Substitutions in a nanobody against a carboxymuconolactone decarboxylase family protein

The target is a carboxymuconolactone decarboxylase family protein from Actinomycetes, or possibly one domain of it: MPPCAHSAAPDAGPGTPDRPITSTTISLVQLRAGQIVGSTYLAILHAGNLRTAGESEERIAAVATWRDAPYFTDAERAALALVEAVLRPGGAG

The starting nanobody, numbered sequentially rather than by an antibody scheme: DVQLVESGGGLVQPGGSLRLSCAASESILNIILIAWYRQGPGEQRELVAVILFGGITKYADSVKGRFTISRDNAKNMVYLLMSNLRPEDTAVYYCNRNLSEPWGQGTQVTVSS

Here is the predicted structure of the unmutated complex.
Amino acid sequence: MPPCAHSAAPDAGPGTPDRPITSTTISLVQLRAGQIVGSTYLAILHAGNLRTAGESEERIAAVATWRDAPYFTDAERAALALVEAVLRPGGAG
Amino acid sequence: DVQLVESGGGLVQPGGSLRLSCAASESILNIILIAWYRQGPGEQRELVAVILFGGITKYADSVKGRFTISRDNAKNMVYLLMSNLRPEDTAVYYCNRNLSEPWGQGTQVTVSS
């Protein structure tokens, strides 16, 4: 089955599922982490990994503004939110 | 479903050092982050240190310069090296994955004054 670009992920209900995180989600999170900490090296590395895995340039570019972008599943959004909460100043408090 | 088990707590004098260990039941390569929290008597749990996959770390201001988090992916271990300990570091310490709900029993650290 080809992936449907506009399908919402199935409703996981309240609370984030504890299912294993995909390698794509890990790379999205690490790209965002590199951006937040200001590491050009990490941002280039993880954008490159996403590109090699076949991700669109739109998805890669949208990671920096993921809250406003329509390219991410609920699980991906939860992972990105986790990184934001941890790495932003005061986010751990 | 990865289980994390804390160990390495104990009684230590102010100014002393202690290394806590967090052992995972399975590979930690698929875990976005592992964090150490602590909970003092009558207090809420507070985040102490975080390590992301790939090695980026963050620390609470109260422990910066004194605590170091590290991970050993081959051994499925995360460590918290605590130096220059103070009585206010007395707490039960927990490690947790992805800031999610299964909490372990924790390991008690007591810094005697």

Nothing here is measured in a lab: the structures are computer predictions, and each effect is judged from the modelled interface.

1. What does Leu99→Glu do in the nanobody's CDR3 loop? The starting design has no reliable placement on the target, so the leucine's partners are unknown. Predicted binding is weaker, and the leucine stays. The variant has no reliable placement either, which leaves no contacts to explain why a negative charge does worse here than a hydrophobic side chain.

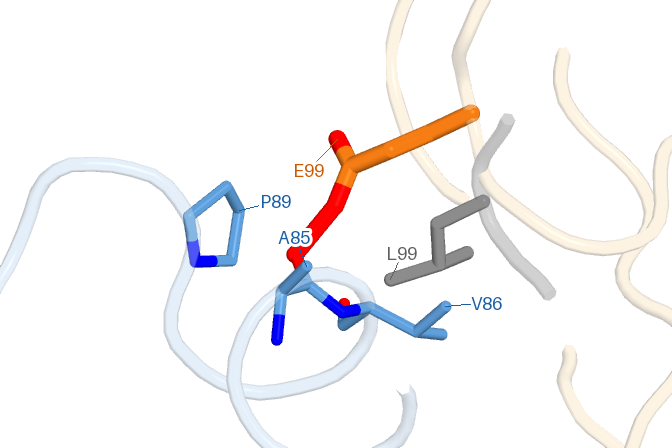
Leu99→Glu, with the old binder laid onto the new pose, showing the old side chain in gray, the new one in orange, and target Ala85, Val86 and Pro89 in blue. Dashes in these pictures mark polar contacts in a single prediction; only those that persist from model to model count as bonds in the text.

2. Does Asn98→Gln, next door in CDR3, make a difference? The asparagine has no known target partner, and glutamine offers the same amide on a chain one carbon longer. Predicted binding is about the same, so the substitution is not kept. How the nanobody sits remains uncertain.

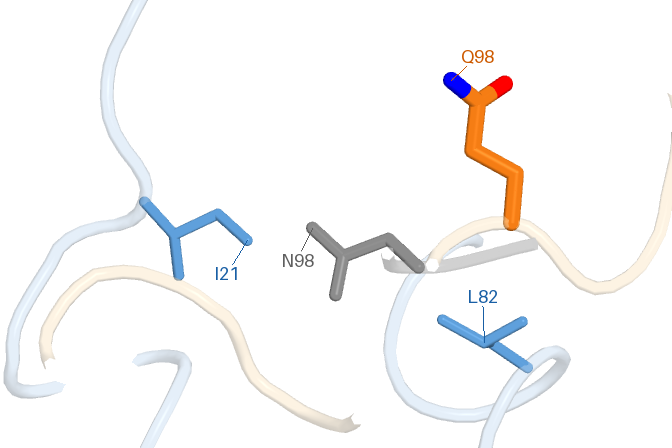
Asn98→Gln beside target Ile21 and Leu82.

3. How does Gly54→Tyr fare in CDR2? It puts a large aromatic ring on a glycine whose contacts cannot be assigned. The substitution is computed to be unfavorable and is dropped. Glycine allows tight turns that other residues strain to make, so the loop may suffer, but there is no trustworthy pose to support that guess.

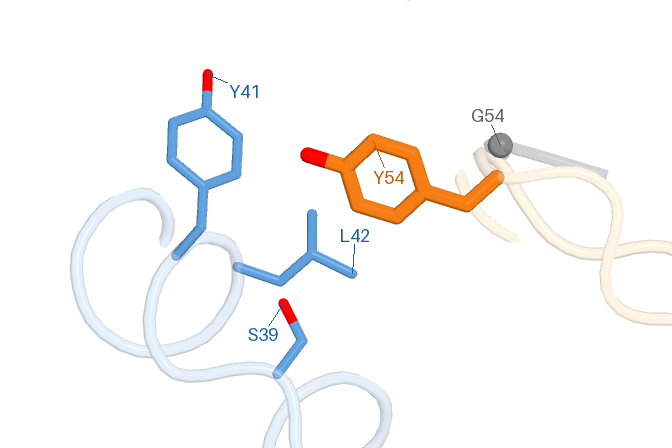
Gly54→Tyr near target Ser39, Tyr41 and Leu42, with the old binder laid onto the new pose.

4. What happens with Leu29→Ser in CDR1? A greasy side chain with no established partner gives way to a small polar one. Predicted binding hardly changes, and the starting sequence remains the best design so far. With the pose still unsettled, this says little about whether the position faces the target.

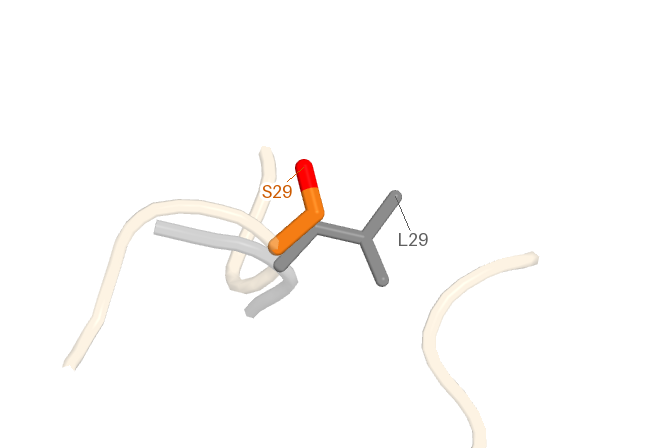
Leu29→Ser, with no target residue close enough to draw.

5. And what of a similar trade in CDR2, Ile56→Ser? The isoleucine's contacts are likewise undefined. This one is predicted to diminish binding, so it is set aside. The loss of hydrophobic bulk is a plausible cause, although neither version docks clearly enough to show what that bulk would cover.

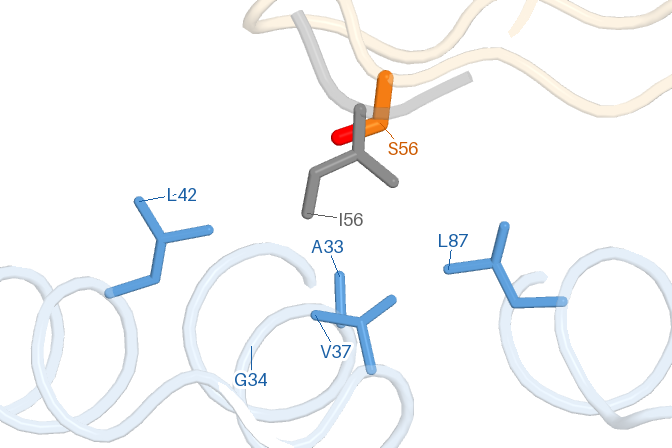
Ile56→Ser with target Ala33, Gly34, Val37, Leu42 and Leu87.

6. How does the design respond to Ile32→Leu in CDR1? The isoleucine has no dependable contacts, and leucine keeps its size and hydrophobicity while moving the branch point. The substitution is computed to be roughly neutral and is not carried forward. No definite binding mode emerges.

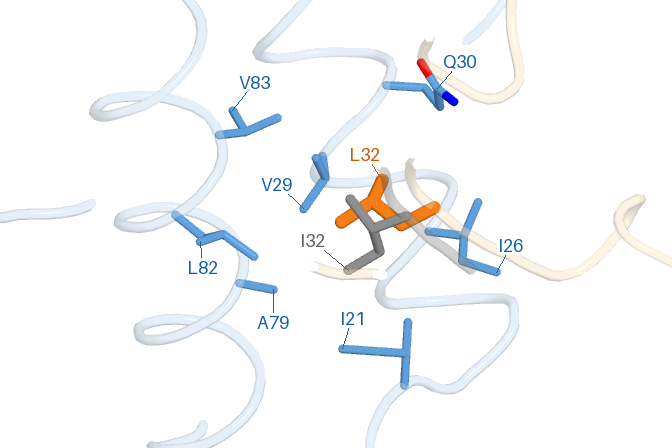
Ile32→Leu among target Ile21, Ile26, Val29, Gln30, Ala79, Leu82 and Val83.

7. Does the extra carbon of Val50→Leu matter in CDR2? What the valine touches is unknown at this stage. Predicted binding stays about level, and valine is retained. The longer side chain leaves the nanobody's placement unresolved, so there are no contacts to interpret.

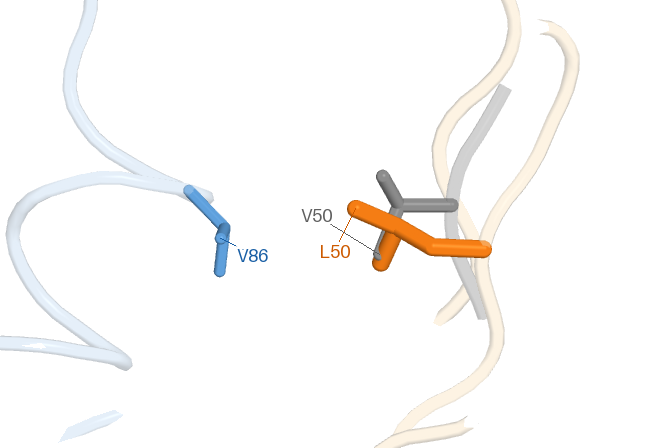
Val50→Leu next to target Val86.

8. What comes of Leu52→Lys, also in CDR2? A leucine with unassigned partners becomes a long, positively charged residue. The variant is predicted to bind more weakly and is discarded. A charge would be costly if this spot has to be buried, but without a credible pose that is only a possibility.

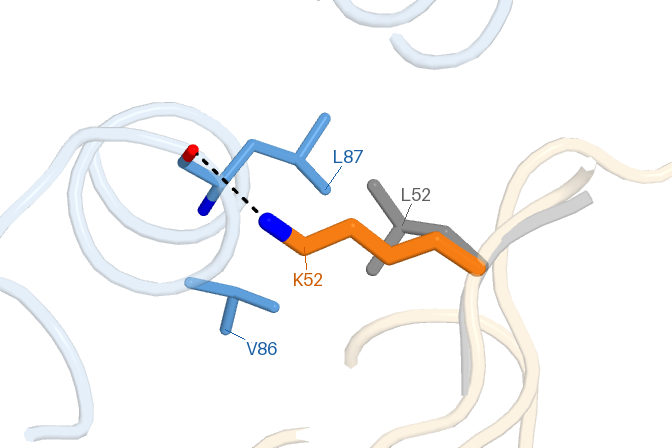
Leu52→Lys near target Val86 and Leu87, with the old binder laid onto the new pose.

9. What about the neighboring CDR2 substitution, Phe53→Ile? The flat aromatic ring, which has no reliable contacts, is exchanged for a smaller, branched hydrocarbon. Predicted binding is stronger, and this becomes the best design so far. The nanobody now takes a defined pose, with its Ile53 resting against target Ile26 and Gln30. Since both side chains are hydrophobic, the difference is probably one of shape: isoleucine may fit against this helix where the ring cannot.

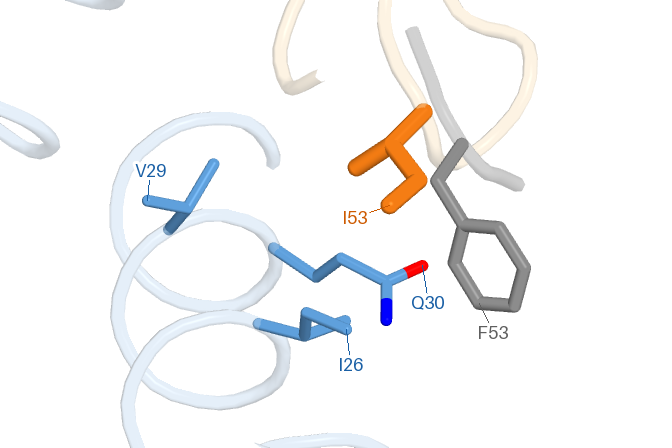
Phe53→Ile with target Ile26, Val29 and Gln30.

10. What does Leu99→Arg do in this new background? The CDR3 leucine lies against target Leu82 and Val86, two hydrophobic helix residues. The substitution is predicted to boost binding greatly, and it joins Ile53 in the best design so far. Arg99 forms a hydrogen bond to the backbone of target Ala85, and the pose shifts. Nanobody Leu33, Val50 and Ile53 gain packing against target Val83, Leu87 and Ile21, respectively, while nanobody Ile32 leaves target Val29 and nanobody Ile56 leaves target Val37. The nanobody's Asp1 also no longer sits near the like charge of target Asp18. Arginine's reach and hydrogen bond donors suit a backbone carbonyl near the end of a helix, though the gain may owe as much to the wider rearrangement as to that bond.

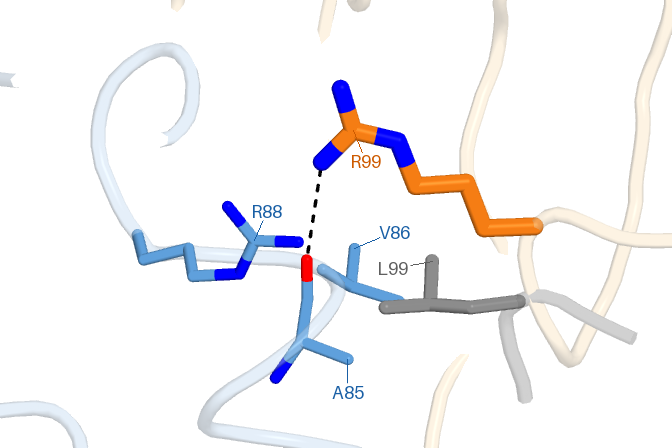
Leu99→Arg near target Ala85, Val86 and Arg88, with the old binder laid onto the new pose.

11. How does Ile53→Lys play out? The nanobody's isoleucine now nestles against target Ile21 and Ile26. Predicted binding is far weaker, so isoleucine stays. The variant loses its defined pose altogether. A likely reason is that two hydrocarbon side chains offer lysine's charge nothing to replace the water it would give up. Together with the phenylalanine result, this suggests a site that prefers a compact nonpolar residue.

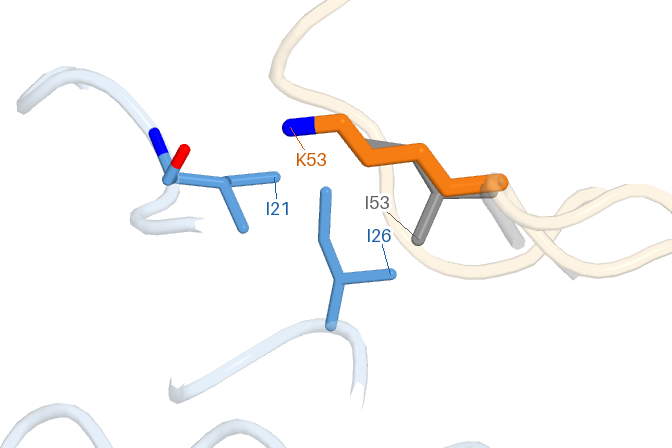
Ile53→Lys by target Ile21 and Ile26, with the variant laid onto the earlier design's pose.

12. What is the effect of Ile56→Arg? In the best design so far, this CDR2 isoleucine is tucked against target Gln30, Ala33 and Leu42. The substitution is computed to be strongly unfavorable and is rejected. No dependable pose remains. Arginine is probably too long and too polar for a patch formed largely by alanine and leucine.

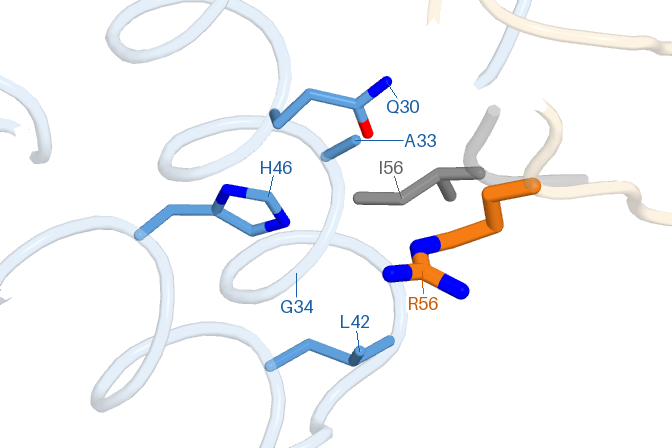
Ile56→Arg with target Gln30, Ala33, Gly34, Leu42 and His46.

13. And Ile56→Asn at the same site? This presents an uncharged polar residue of similar size to the isoleucine's partners, target Gln30, Ala33 and Leu42. The variant is predicted to bind much more weakly, and isoleucine is kept. Asn56 still meets target Leu42 and adds a hydrogen bond to target His46, but gives up the other packing. Elsewhere, nanobody Asn30 gains packing against target Ile21 and a hydrogen bond to its backbone, while nanobody Leu52 loses target Val83 and Leu87. The new bonds apparently cannot repay the lost hydrophobic contact. Serine, arginine and asparagine all point to a need for nonpolar bulk here.

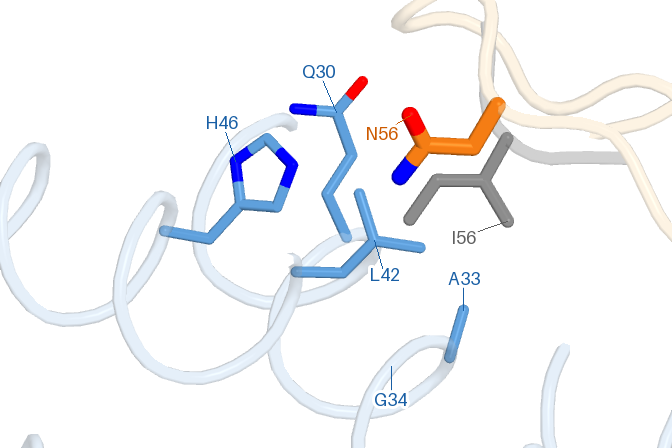
Ile56→Asn with target Gln30, Ala33, Gly34, Leu42 and His46.

14. Does Asn30→Asp in CDR1 change anything? The asparagine only grazes Pro17, Pro20 and Ile21 in a target loop, and aspartate has nearly the same shape. Predicted binding is far weaker, so the substitution is dropped. Asp30 makes no consistent contact with the target. Losing such light contacts does not explain so large an effect, though the added negative charge may be unwelcome near a loop that carries target Asp18.

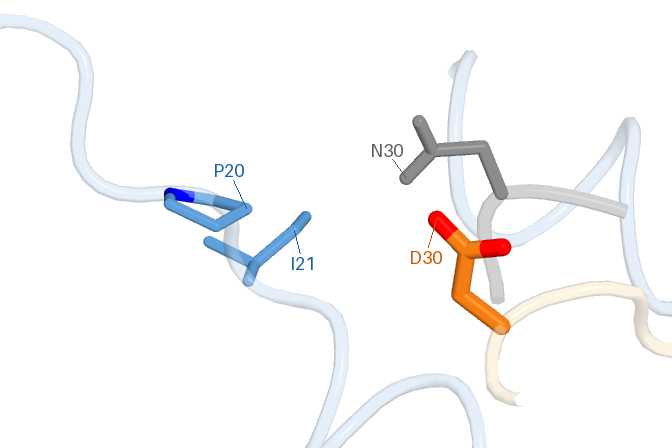
Asn30→Asp beside target Pro20 and Ile21.

15. What happens when Asn98→Gly removes a CDR3 side chain? The asparagine just brushes target Leu82. The variant is predicted to bind more tightly and becomes the best design so far. Gly98 makes only glancing contact with target Leu82 and Val86, and nanobody Leu52 loses its packing against target Leu87, so the contacts do not account for the gain. Glycine may relieve crowding or let the loop bend more easily beside Arg99, which would be consistent with glutamine bringing no benefit earlier.

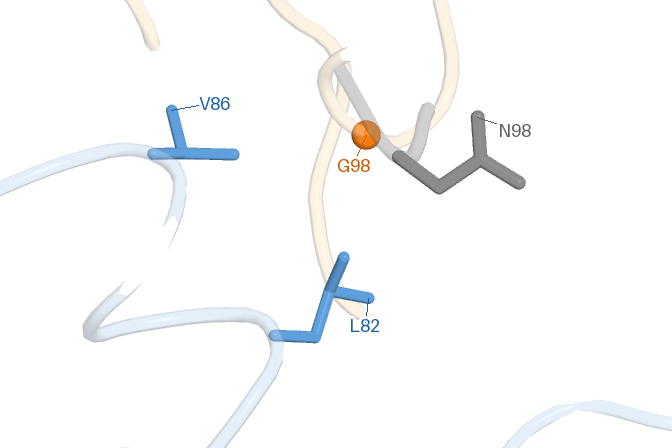
Asn98→Gly near target Leu82 and Val86.

16. How does Gly54→Tyr fare now that the nanobody has a defined pose? The glycine's backbone makes a hydrogen bond to target Gln30. The substitution is predicted to diminish binding sharply, and glycine remains. With tyrosine, the nanobody can no longer be placed reliably. Having done worse in both backgrounds, the ring probably either crowds the target or distorts the turn that presents the backbone to it.

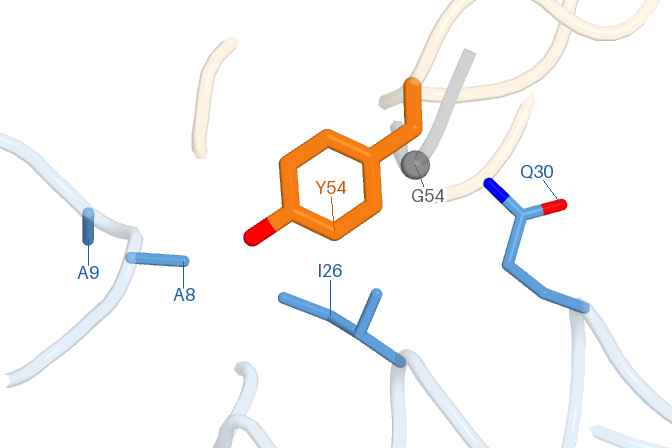
Gly54→Tyr with target Ala8, Ala9, Ile26 and Gln30.

17. What does a tyrosine do in CDR1, as Ile31→Tyr? The isoleucine makes only faint contact with target Ile21. Predicted binding is essentially unchanged, and the substitution is not adopted. Tyr31 touches the same residue just as lightly, and nanobody Ile32 picks up packing against target Val29 with no evident benefit. Position 31 seems to lie at the rim, where a larger side chain has room but little to do.

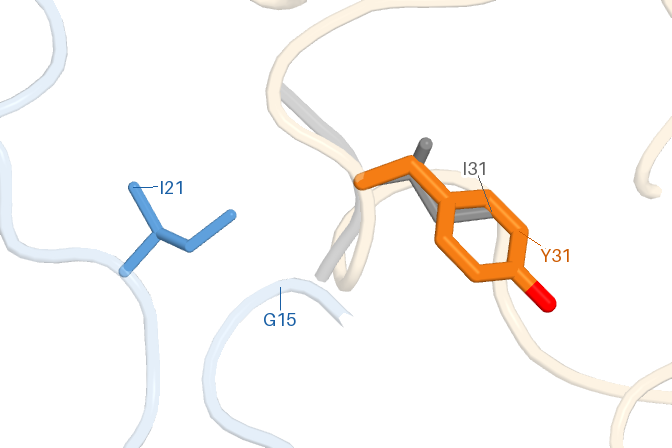
Ile31→Tyr near target Gly15 and Ile21.

18. What follows from Arg99→Val? The CDR3 arginine hydrogen bonds to the backbone of target Ala85 and also leans on target Pro89. The substitution is computed to be unfavorable, so arginine stays. Val99 packs against target Ala85 and Val86, but the hydrogen bond and the proline contact are gone. Leucine, glutamate and valine all lack a side-chain hydrogen bond donor, which may be why arginine does best of the residues tried here.

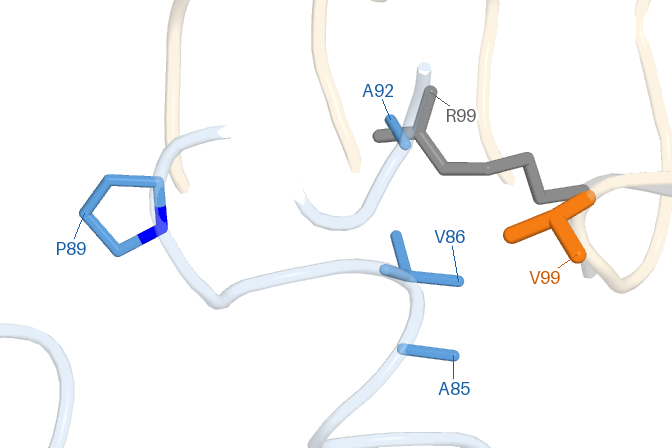
Arg99→Val with target Ala85, Val86, Pro89 and Ala92.

The best design overall carries Phe53→Ile/Asn98→Gly/Leu99→Arg. It is predicted to bind far more tightly than the starting nanobody, and its interface is modelled with confidence.

Its sequence is: DVQLVESGGGLVQPGGSLRLSCAASESILNIILIAWYRQGPGEQRELVAVILIGGITKYADSVKGRFTISRDNAKNMVYLLMSNLRPEDTAVYYCNRGRSEPWGQGTQVTVSS

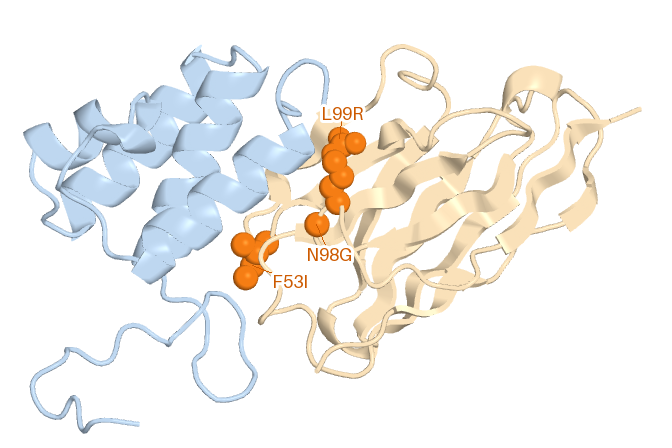
The whole final complex, with the target in pale blue, the nanobody in pale orange, and the side chains that differ from the start as orange spheres.

The predictions favor a binder that covers the target's hydrophobic helix surfaces with aliphatic side chains. In CDR2, that means a compact, branched Ile53 against target Ile21 and Ile26, and Ile56 against target Gln30, Ala33 and Leu42. Nanobody Ile32, Leu33, Val50 and Leu52 together cover target Ala79, Leu82, Val83, Val86 and Leu87, although the steps say less about the ideal residues there.

The favored hydrogen bonds involve the backbone on one side. Nanobody Gly54 offers its backbone to target Gln30, and a long donor at position 99, here arginine, reaches the backbone of target Ala85, with glycine preferred beside it at 98. Nanobody Lys58 bonds to the backbone of target Leu87 and packs against that residue and target Val37, while nanobody Glu26 rests on target Pro17; neither position is tested by a substitution.

The predictions argue against lysine at nanobody positions 52 and 53, phenylalanine at 53, a bulky ring at 54, polar or charged residues at 56, and a negative charge at 30 or 99. They also suggest that a new hydrogen bond is a poor trade when it costs the hydrophobic packing of CDR2.